# Mutations at the interface between a nanobody and AusB

A tryptophan set in a helix, with isoleucine and phenylalanine for neighbours, marks a hydrophobic patch in an otherwise highly charged site on AusB, the staphylococcal 4'-phosphopantetheinyl transferase of aureusimine biosynthesis. The binder directed at this target is a 125-residue nanobody. All structures and outcomes are computed rather than measured, and may be mistaken.

Target sequence: MIVILTEIEDSVPYIKDKLKESRWATKRTLIQYRLDKDVLIHQIGDIVVQFGLQEFFNINPDDWYYSVSDYGKPTLIHERTLNFNISYAYPYVVCVFDNRPVGIDIEQMNQVEYDDIITCLHCEEQTFIRQSEEKERAFLEIWTRKESYVKLLGIGLNKDIATYNVLSPKTFEQKQCYFHKYEADNYIINVCSQKIIKPRIITLNLKTDILKL

Starting binder: QVQLQESGGGLVQAGGSLRLSCAASGGRISSFNVGWFRQAPGKEREFVAASEGRSGSTYYADSVRGRFTISRDNAKNTVYLEMNSLKPEDTAVYYCAARFSFRRFDPNAIYRFFWGQGTQVTVSS

This is the structural model for those sequences.
């Protein structure tokens, strides 16, 4: 299980200009963003997926696509022997790869307002957050677990998020799931996987390692 | 538990108008980013419009910009889509979708949204 972590270190206009020189083709999806940085980070996400597939798994960029039925979830054209999932929190892009179902979520601790969201969580999760001395951190630990779990399942939030408890393995209906937490600056990352073994974290420099600029 | 119910669809002539409603129950709509999506027969589901719960920011697909308006009534726990100058190409099932509003709206992550059942809009030529 491999996680690629990369950061957009330079200004948005600079990176956009340098993308024109990149050897990596972007998989353009229909993206309806208003901010240039939101467009850019999703373009970089496509490149990170393509880079990871080619450099670590010998899969060509043309052998995968965004699934329409999964509302833009990346899917291999051929056999589903490899699973991947991606998450964005500017300036970071994180992508996880595994041979079993996997999900990843990254969130920034930046004064998140969670009071209305807590009431939608499992009662034990609510208690965990309310009893914490660092409530924002506790909330984001729970939330990144729930998001990574939902992404592992490949289902929408139409399932009641209050009915499962990411603090208790016994509430997982299909298979035993494990959470692997990582932190970068004021960002929390969680990987949900079917493996107890921690992912190999690979931090790549966007310009020199991925774009080859 | 948040549930979404769409209403206001129907048959309308080209150049006409409709207003769709997305009523929420089991949660406060102000806590969610809410989007409208549509799917025509044999086509991919596409983004139409969205409203962020926290910021109040709105977003529109290029195909509907200037013709459609998204709005909120938090007191009625409802989000509206005003559709004006309707075209036959606007014929689709329209879906309301919501996600918790502590993040910016992302139309490419819609598998993490709560979905309504949809309402049919048919625009005759």
């Amino acid at each position: 299980m491999i996680v690629i972590l990369t950061e957009i270190e330079d200004s948005v206009p600079y990176i956009k200009d340098k993308l024109k020189e990149s050897r990596w083709a972007t998989k353009r999806t229909l993206i309806q963003y208003r901010l240039d940085k939101d467009v850019l980070i999703h373009q970089i996400g496509d490149i990170v997926v393509q880079f990871g597939l080619q450099e670590f798994f010998n899969i060509n960029p043309d052998d995968w696509y965004y699934s329409v039925s999964d509302y833009g979830k990346p899917t291999l054209i051929h056999e589903r022997t490899l699973n991947f999932n991606i998450s964005y929190a500017y300036p970071y892009v994180v992508c996880v790869f595994d041979n079993r179902p996997v999900g990843i979520d990254i969130e920034q601790m930046n004064q998140v307002e969670y009071d209305d969201i807590i009431t939608c969580l499992h009662c034990e999760e609510q208690t965990f957050i309310r009893q914490s001395e660092e409530k924002e951190r506790a909330f984001l630990e729970i939330w990144t677990r729930k998001e990574s779990y939902v992404k592992l399942l490949g289902i929408g939030l139409n399932k009641d998020i209050a009915t499962y408890n990411v603090l208790s393995p016994k509430t997982f209906e299909q298979k035993q799931c494990y959470f692997h937490k990582y932190e970068a600056d004021n960002y929390i990352i969680n990987v949900c996987s079917q493996k107890i073994i921690k992912p190999r974290i690979i931090t790549l420099n966007l310009k020199t390692d991925i774009l080859k600029l | 538990q948040v549930q979404l119910q769409e209403s206001g669809g129907g048959l309308v002539q080209a150049g006409g108008s409709l207003r769709l409603s997305c009523a929420a129950s089991g949660g406060r709509i102000s806590s969610f980013n809410v989007g409208w999506f549509r799917q025509a027969p044999g086509k991919e589901r596409e983004f139409v419009a969205a409203s962020e719960g926290r910021s109040g920011s709105t977003y529109y697909a290029d195909s509907v910009r200037g013709r459609f308006t998204i709005s909120r009534d938090n007191a009625k726990n409802t989000v509206y889509l005003e559709m004006n100058s309707l075209k036959p190409e606007d014929t689709a099932v329209y879906y309301c979708a919501a996600r918790f509003s502590f993040r910016r709206f992302d139309p490419n992550a819609i598998y993490r949204f709560f979905w309504g059942q949809g309402t049919q809009v048919t625009v005759s030529s």

Residues are numbered sequentially along each chain, not by an antibody scheme. Each trial mutates the incumbent, the best design so far.

## Arg54→Lys

Binder Arg54, in CDR2, lies against target Glu113 and forms a salt bridge with it. The predicted interface with lysine is about as good as the incumbent's. The salt bridge survives, suggesting that either cation serves. The starting design stays.

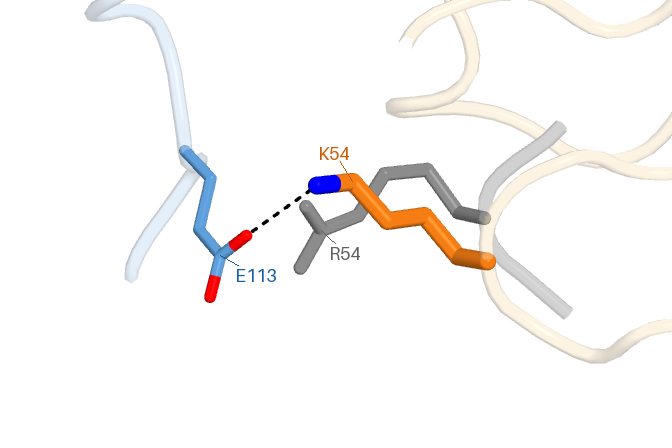
Arg54→Lys beside target Glu113, with the old side chain gray, the new one orange and the target blue. In every panel, a dashed line is a polar contact in that particular model; the description keeps to bonds found in a majority of the models.

## Ala109→Glu

Binder Ala109, in CDR3, has no lasting contact with the target. The glutamate variant is predicted to outperform the incumbent and replaces it. Glu109 reaches target His42, while binder Tyr59 gains a hydrogen bond to target Arg34. These additions plausibly outweigh a lost contact between binder Phe102 and target Glu107.

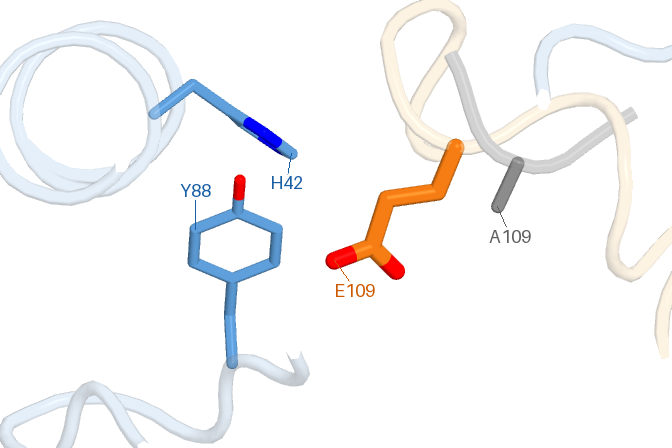
Ala109→Glu with target His42 and Tyr88.

## Arg112→Lys

Binder Arg112, in CDR3, hydrogen-bonds to target Ser87 and forms salt bridges with Asp105, Glu107 and Glu147, close to the like-charged Lys151. With lysine, the binder is expected to bind far less tightly. Lys112 stays near Lys151 and touches Glu147 but bridges only to Asp105. A compact ammonium group probably cannot span the partners that arginine's broad guanidinium reaches.

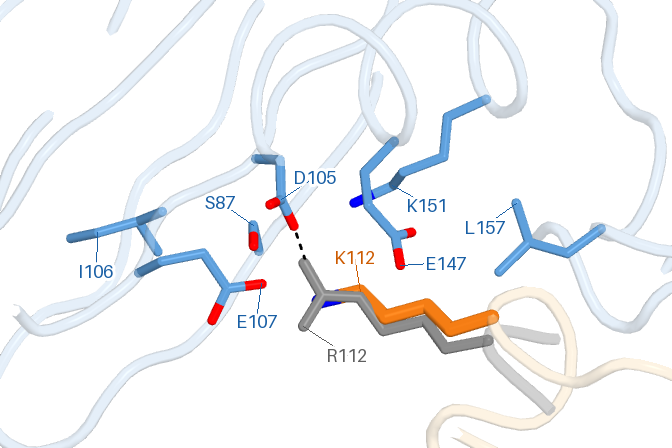
Arg112→Lys among target Ser87, Asp105, Glu107, Glu147 and Lys151.

## Arg104→Val

Binder Arg104, in CDR3, rests on target Asp38 in a salt bridge, despite the nearby positive charges of Arg34 and Lys37. The modelled interface with valine is much poorer than the incumbent's. Val104 only grazes target Tyr33 and Asp38, and binder Asn108 loses packing. Relief from repulsion apparently does not repay the lost reach and ion pair.

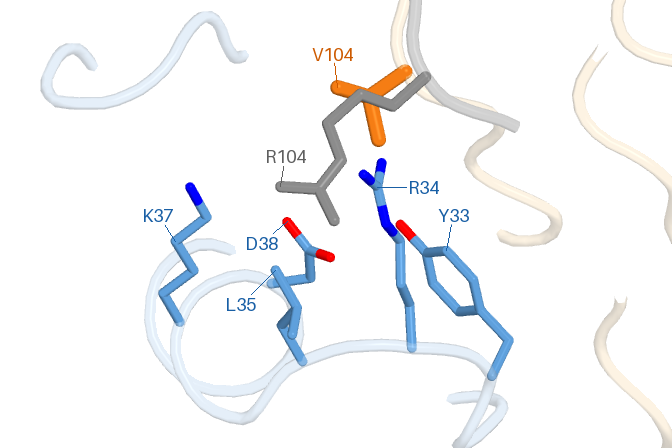
Arg104→Val with target Tyr33, Arg34, Lys37 and Asp38.

## Arg112→Tyr

Binder Arg112, the CDR3 partner of target Ser87, Asp105, Glu107 and Glu147, now becomes tyrosine. This variant is predicted to underperform the incumbent. Tyr112 merely brushes target Leu157, and the binder shifts position. Both replacements point to a need for guanidinium, although the contacts do not explain why lysine fares worse.

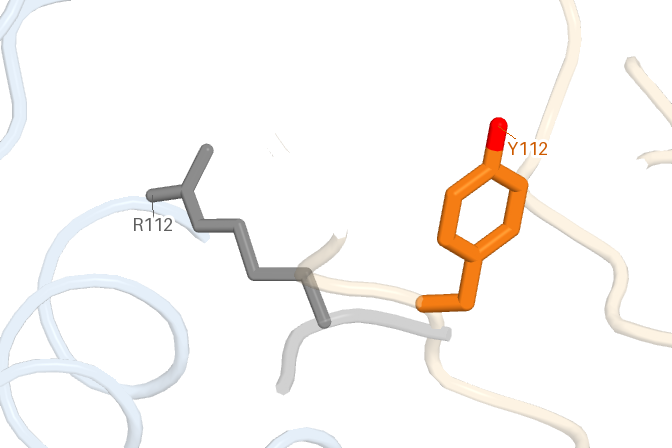
Arg112→Tyr, with the old binder superimposed on the new pose and no target residue near enough to draw.

## Ile110→Leu

Binder Ile110, in CDR3, leans on target Tyr71. With leucine, binding is expected to be about as tight, and the incumbent stands. Leu110 makes only glancing contact with the ring, so close packing here seems to matter little.

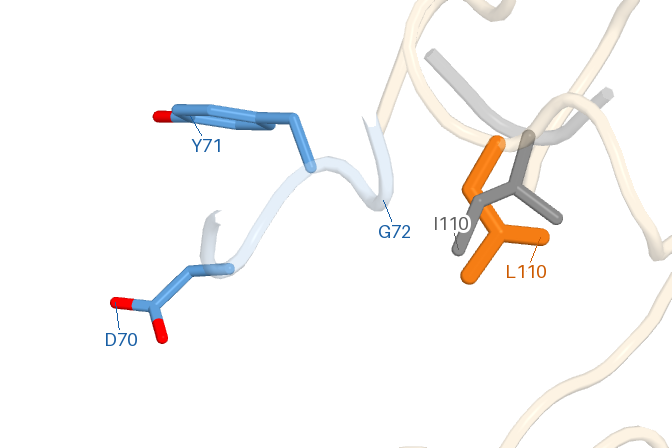
Ile110→Leu beside target Asp70, Tyr71 and Gly72.

## Glu52→Ile

Binder Glu52, in CDR2, forms a salt bridge with target Arg34. The computed interface with isoleucine is worse than the incumbent's. Ile52 finds no stable partner, and the likely cost is the missing counter-charge for Arg34.

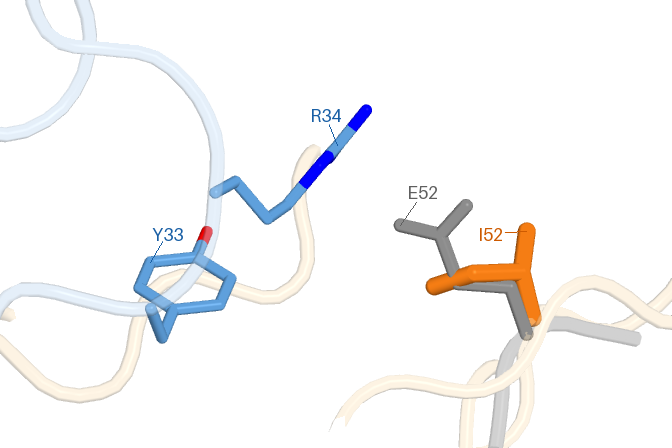
Glu52→Ile with target Tyr33 and Arg34.

## Phe105→Asn

Binder Phe105, in CDR3, sits against target Tyr33 and hydrogen-bonds to it through the binder's backbone. The asparagine variant is predicted to fall far short of the incumbent. Asn105 keeps no steady contact, the binder moves, and its Glu52 and Tyr59 lose interactions with the target's Tyr33–Arg34 segment. Hydrophobic bulk may hold this part of CDR3 in place.

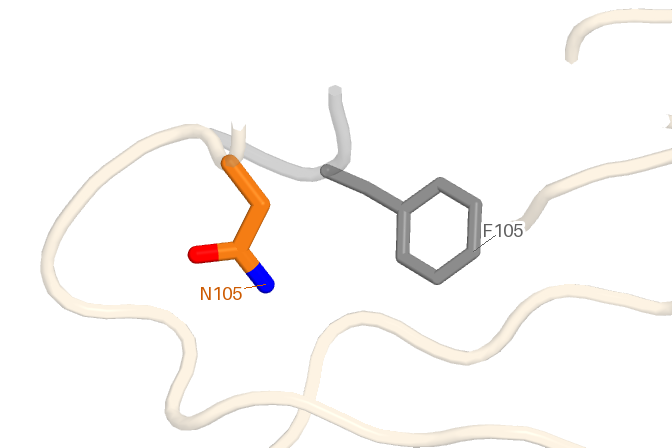
Phe105→Asn, with the old binder overlaid on the new pose and no target residue within drawing range.

## Asn108→Leu

Binder Asn108, in CDR3, nestles against target Leu30, Ile31 and His42 and hydrogen-bonds to the Ile31 backbone. With leucine, weaker binding is expected. Leu108 still touches Ile31 and His42, but its side chain cannot make the hydrogen bond, which probably contributes to the decline.

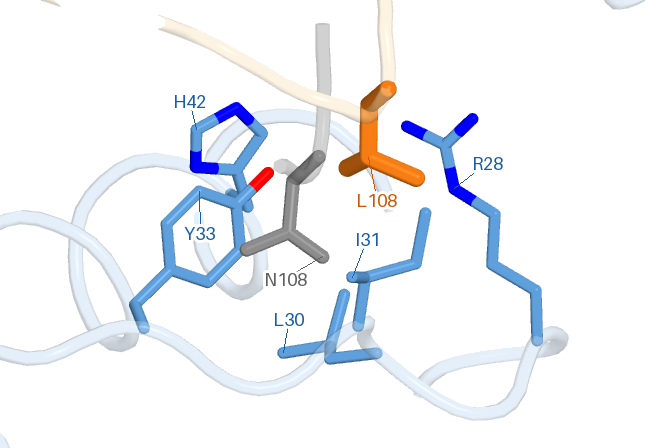
Asn108→Leu among target Leu30, Ile31 and His42.

## Asp106→Val

Binder Asp106, in CDR3, touches target His42 and hydrogen-bonds to it. The predicted interface with valine is far worse than the incumbent's. Val106 lies against target Tyr33 instead, and binder Glu52 and Tyr59 lose contacts. The position appears to need a polar partner for the histidine.

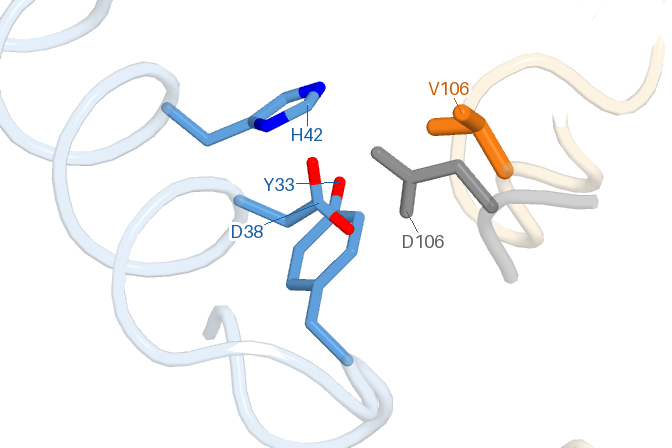
Asp106→Val with target Tyr33, Asp38 and His42.

## Ser31→Lys

Binder Ser31, in CDR1, fits against target Asp116 and hydrogen-bonds to it. The lysine variant is predicted to underperform the incumbent by a wide margin. Lys31 still touches Asp116 but bonds to its backbone, forming no salt bridge, while binder Glu52, Tyr59 and Arg103 lose contacts. The longer side chain may disturb the wider fit despite its complementary charge.

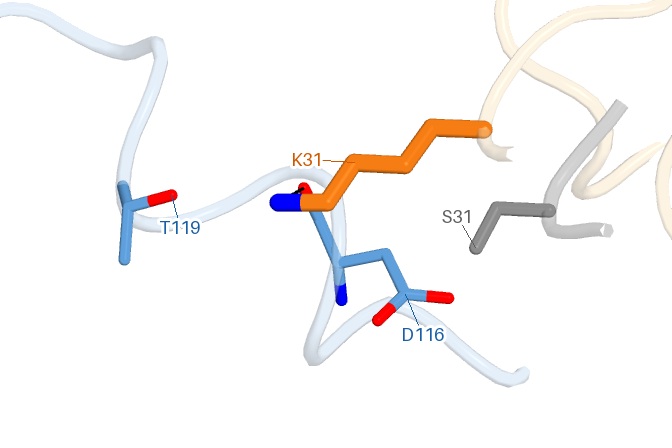
Ser31→Lys beside target Asp116 and Thr119.

## Phe102→Gly

Binder Phe102, in CDR3, occupies the patch formed by target Val112, Ile117, Phe139 and Trp143. With glycine, the binder is expected to hold much less tightly. Gly102 scarcely reaches target Glu107 and Val112, and the binder settles differently. Removing the ring probably sacrifices hydrophobic burial and loosens the loop.

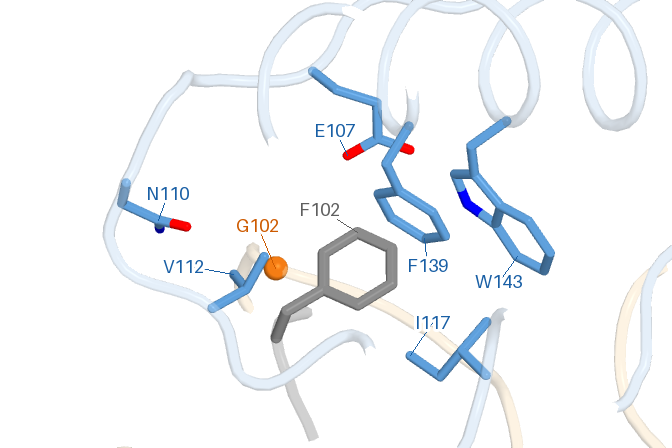
Phe102→Gly with target Val112, Ile117, Phe139 and Trp143.

## Tyr111→Asp

Binder Tyr111, in CDR3, lies against target Lys73 and Lys151 and shares a backbone-to-backbone hydrogen bond with Tyr71. The modelled interface with aspartate is better, making this variant, which retains Glu109, the incumbent. Asp111 simply touches Tyr71, and binder Ser31 loses its hydrogen bond to target Asp116, so the contacts do not explain the gain. Longer-range attraction to the lysines is one possibility.

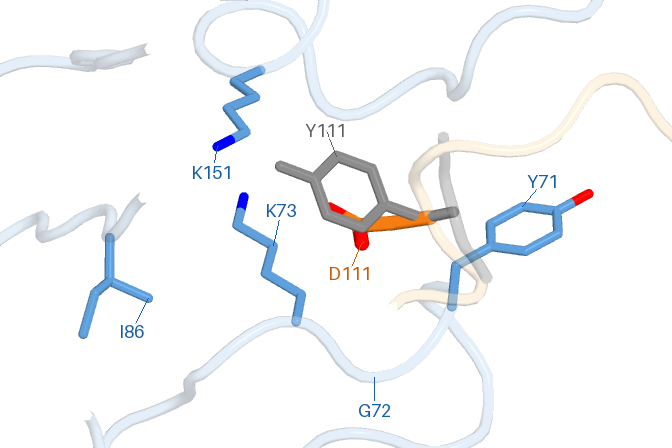
Tyr111→Asp with target Tyr71, Lys73 and Lys151.

## Phe105→Leu

In the new incumbent, binder Phe105 engages target Tyr33 only through a hydrogen bond from the CDR3 backbone. The leucine variant is predicted to roughly match the incumbent and is not carried forward. Leu105 preserves the bond. Set beside asparagine, tested in an earlier background, this suggests that hydrophobic bulk matters more than aromaticity.

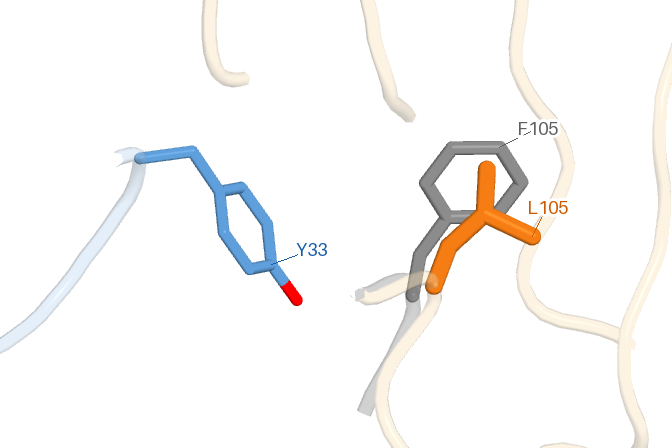
Phe105→Leu beside target Tyr33.

## Asn108→Ser

Binder Asn108 still contacts target Leu30, Ile31 and His42 and bonds to the Ile31 backbone, while its own backbone now bonds to target Arg28. With serine, far weaker binding is expected. Ser108 trades these interactions for hydrogen bonds to target Tyr33 and His42. Serine and leucine both lose the Ile31 bond and the Leu30 contact, implying that asparagine's length and polarity are needed together.

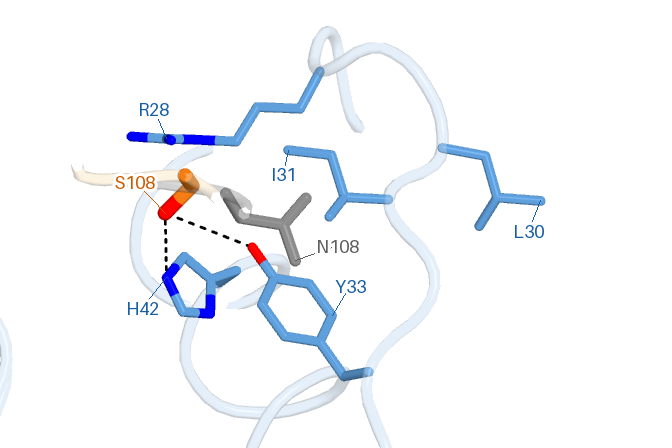
Asn108→Ser among target Arg28, Leu30, Ile31, Tyr33 and His42.

## The design carrying Ala109→Glu and Tyr111→Asp

The best design overall carries these two mutations. It is predicted to bind far better than the starting nanobody, and its interface is modelled with confidence.

Final binder: QVQLQESGGGLVQAGGSLRLSCAASGGRISSFNVGWFRQAPGKEREFVAASEGRSGSTYYADSVRGRFTISRDNAKNTVYLEMNSLKPEDTAVYYCAARFSFRRFDPNEIDRFFWGQGTQVTVSS

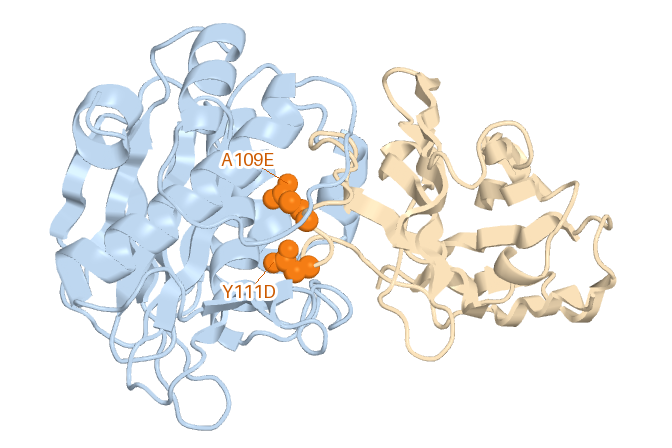
The final complex, with the target pale blue, the binder pale orange and the side chains from Ala109→Glu and Tyr111→Asp as orange spheres.

The predictions favor an interface carried mainly by CDR3. Binder Phe102 covers the hydrophobic patch around target Trp143, alongside binder Phe100, which no trial varies. Arginine is preferred at binder position 112, facing target Glu147, and at 104, although the latter's salt bridge is absent from the final model. Around target Ile31, Tyr33 and His42, the favored binder residues are Asp106, Asn108 and Glu109, with phenylalanine or leucine at 105. Aspartate is preferred at binder position 111, glutamate at 52 and the small serine at 31, while 54 and 110 tolerate conservative exchanges.

The predictions disfavor replacing the binder's polar partners with hydrophobic side chains, removing hydrophobic bulk at 102 or 105, and shortening Asn108. They also argue against lysine at 31 or 112, where a charge opposite to the target's appears insufficient without a matching shape.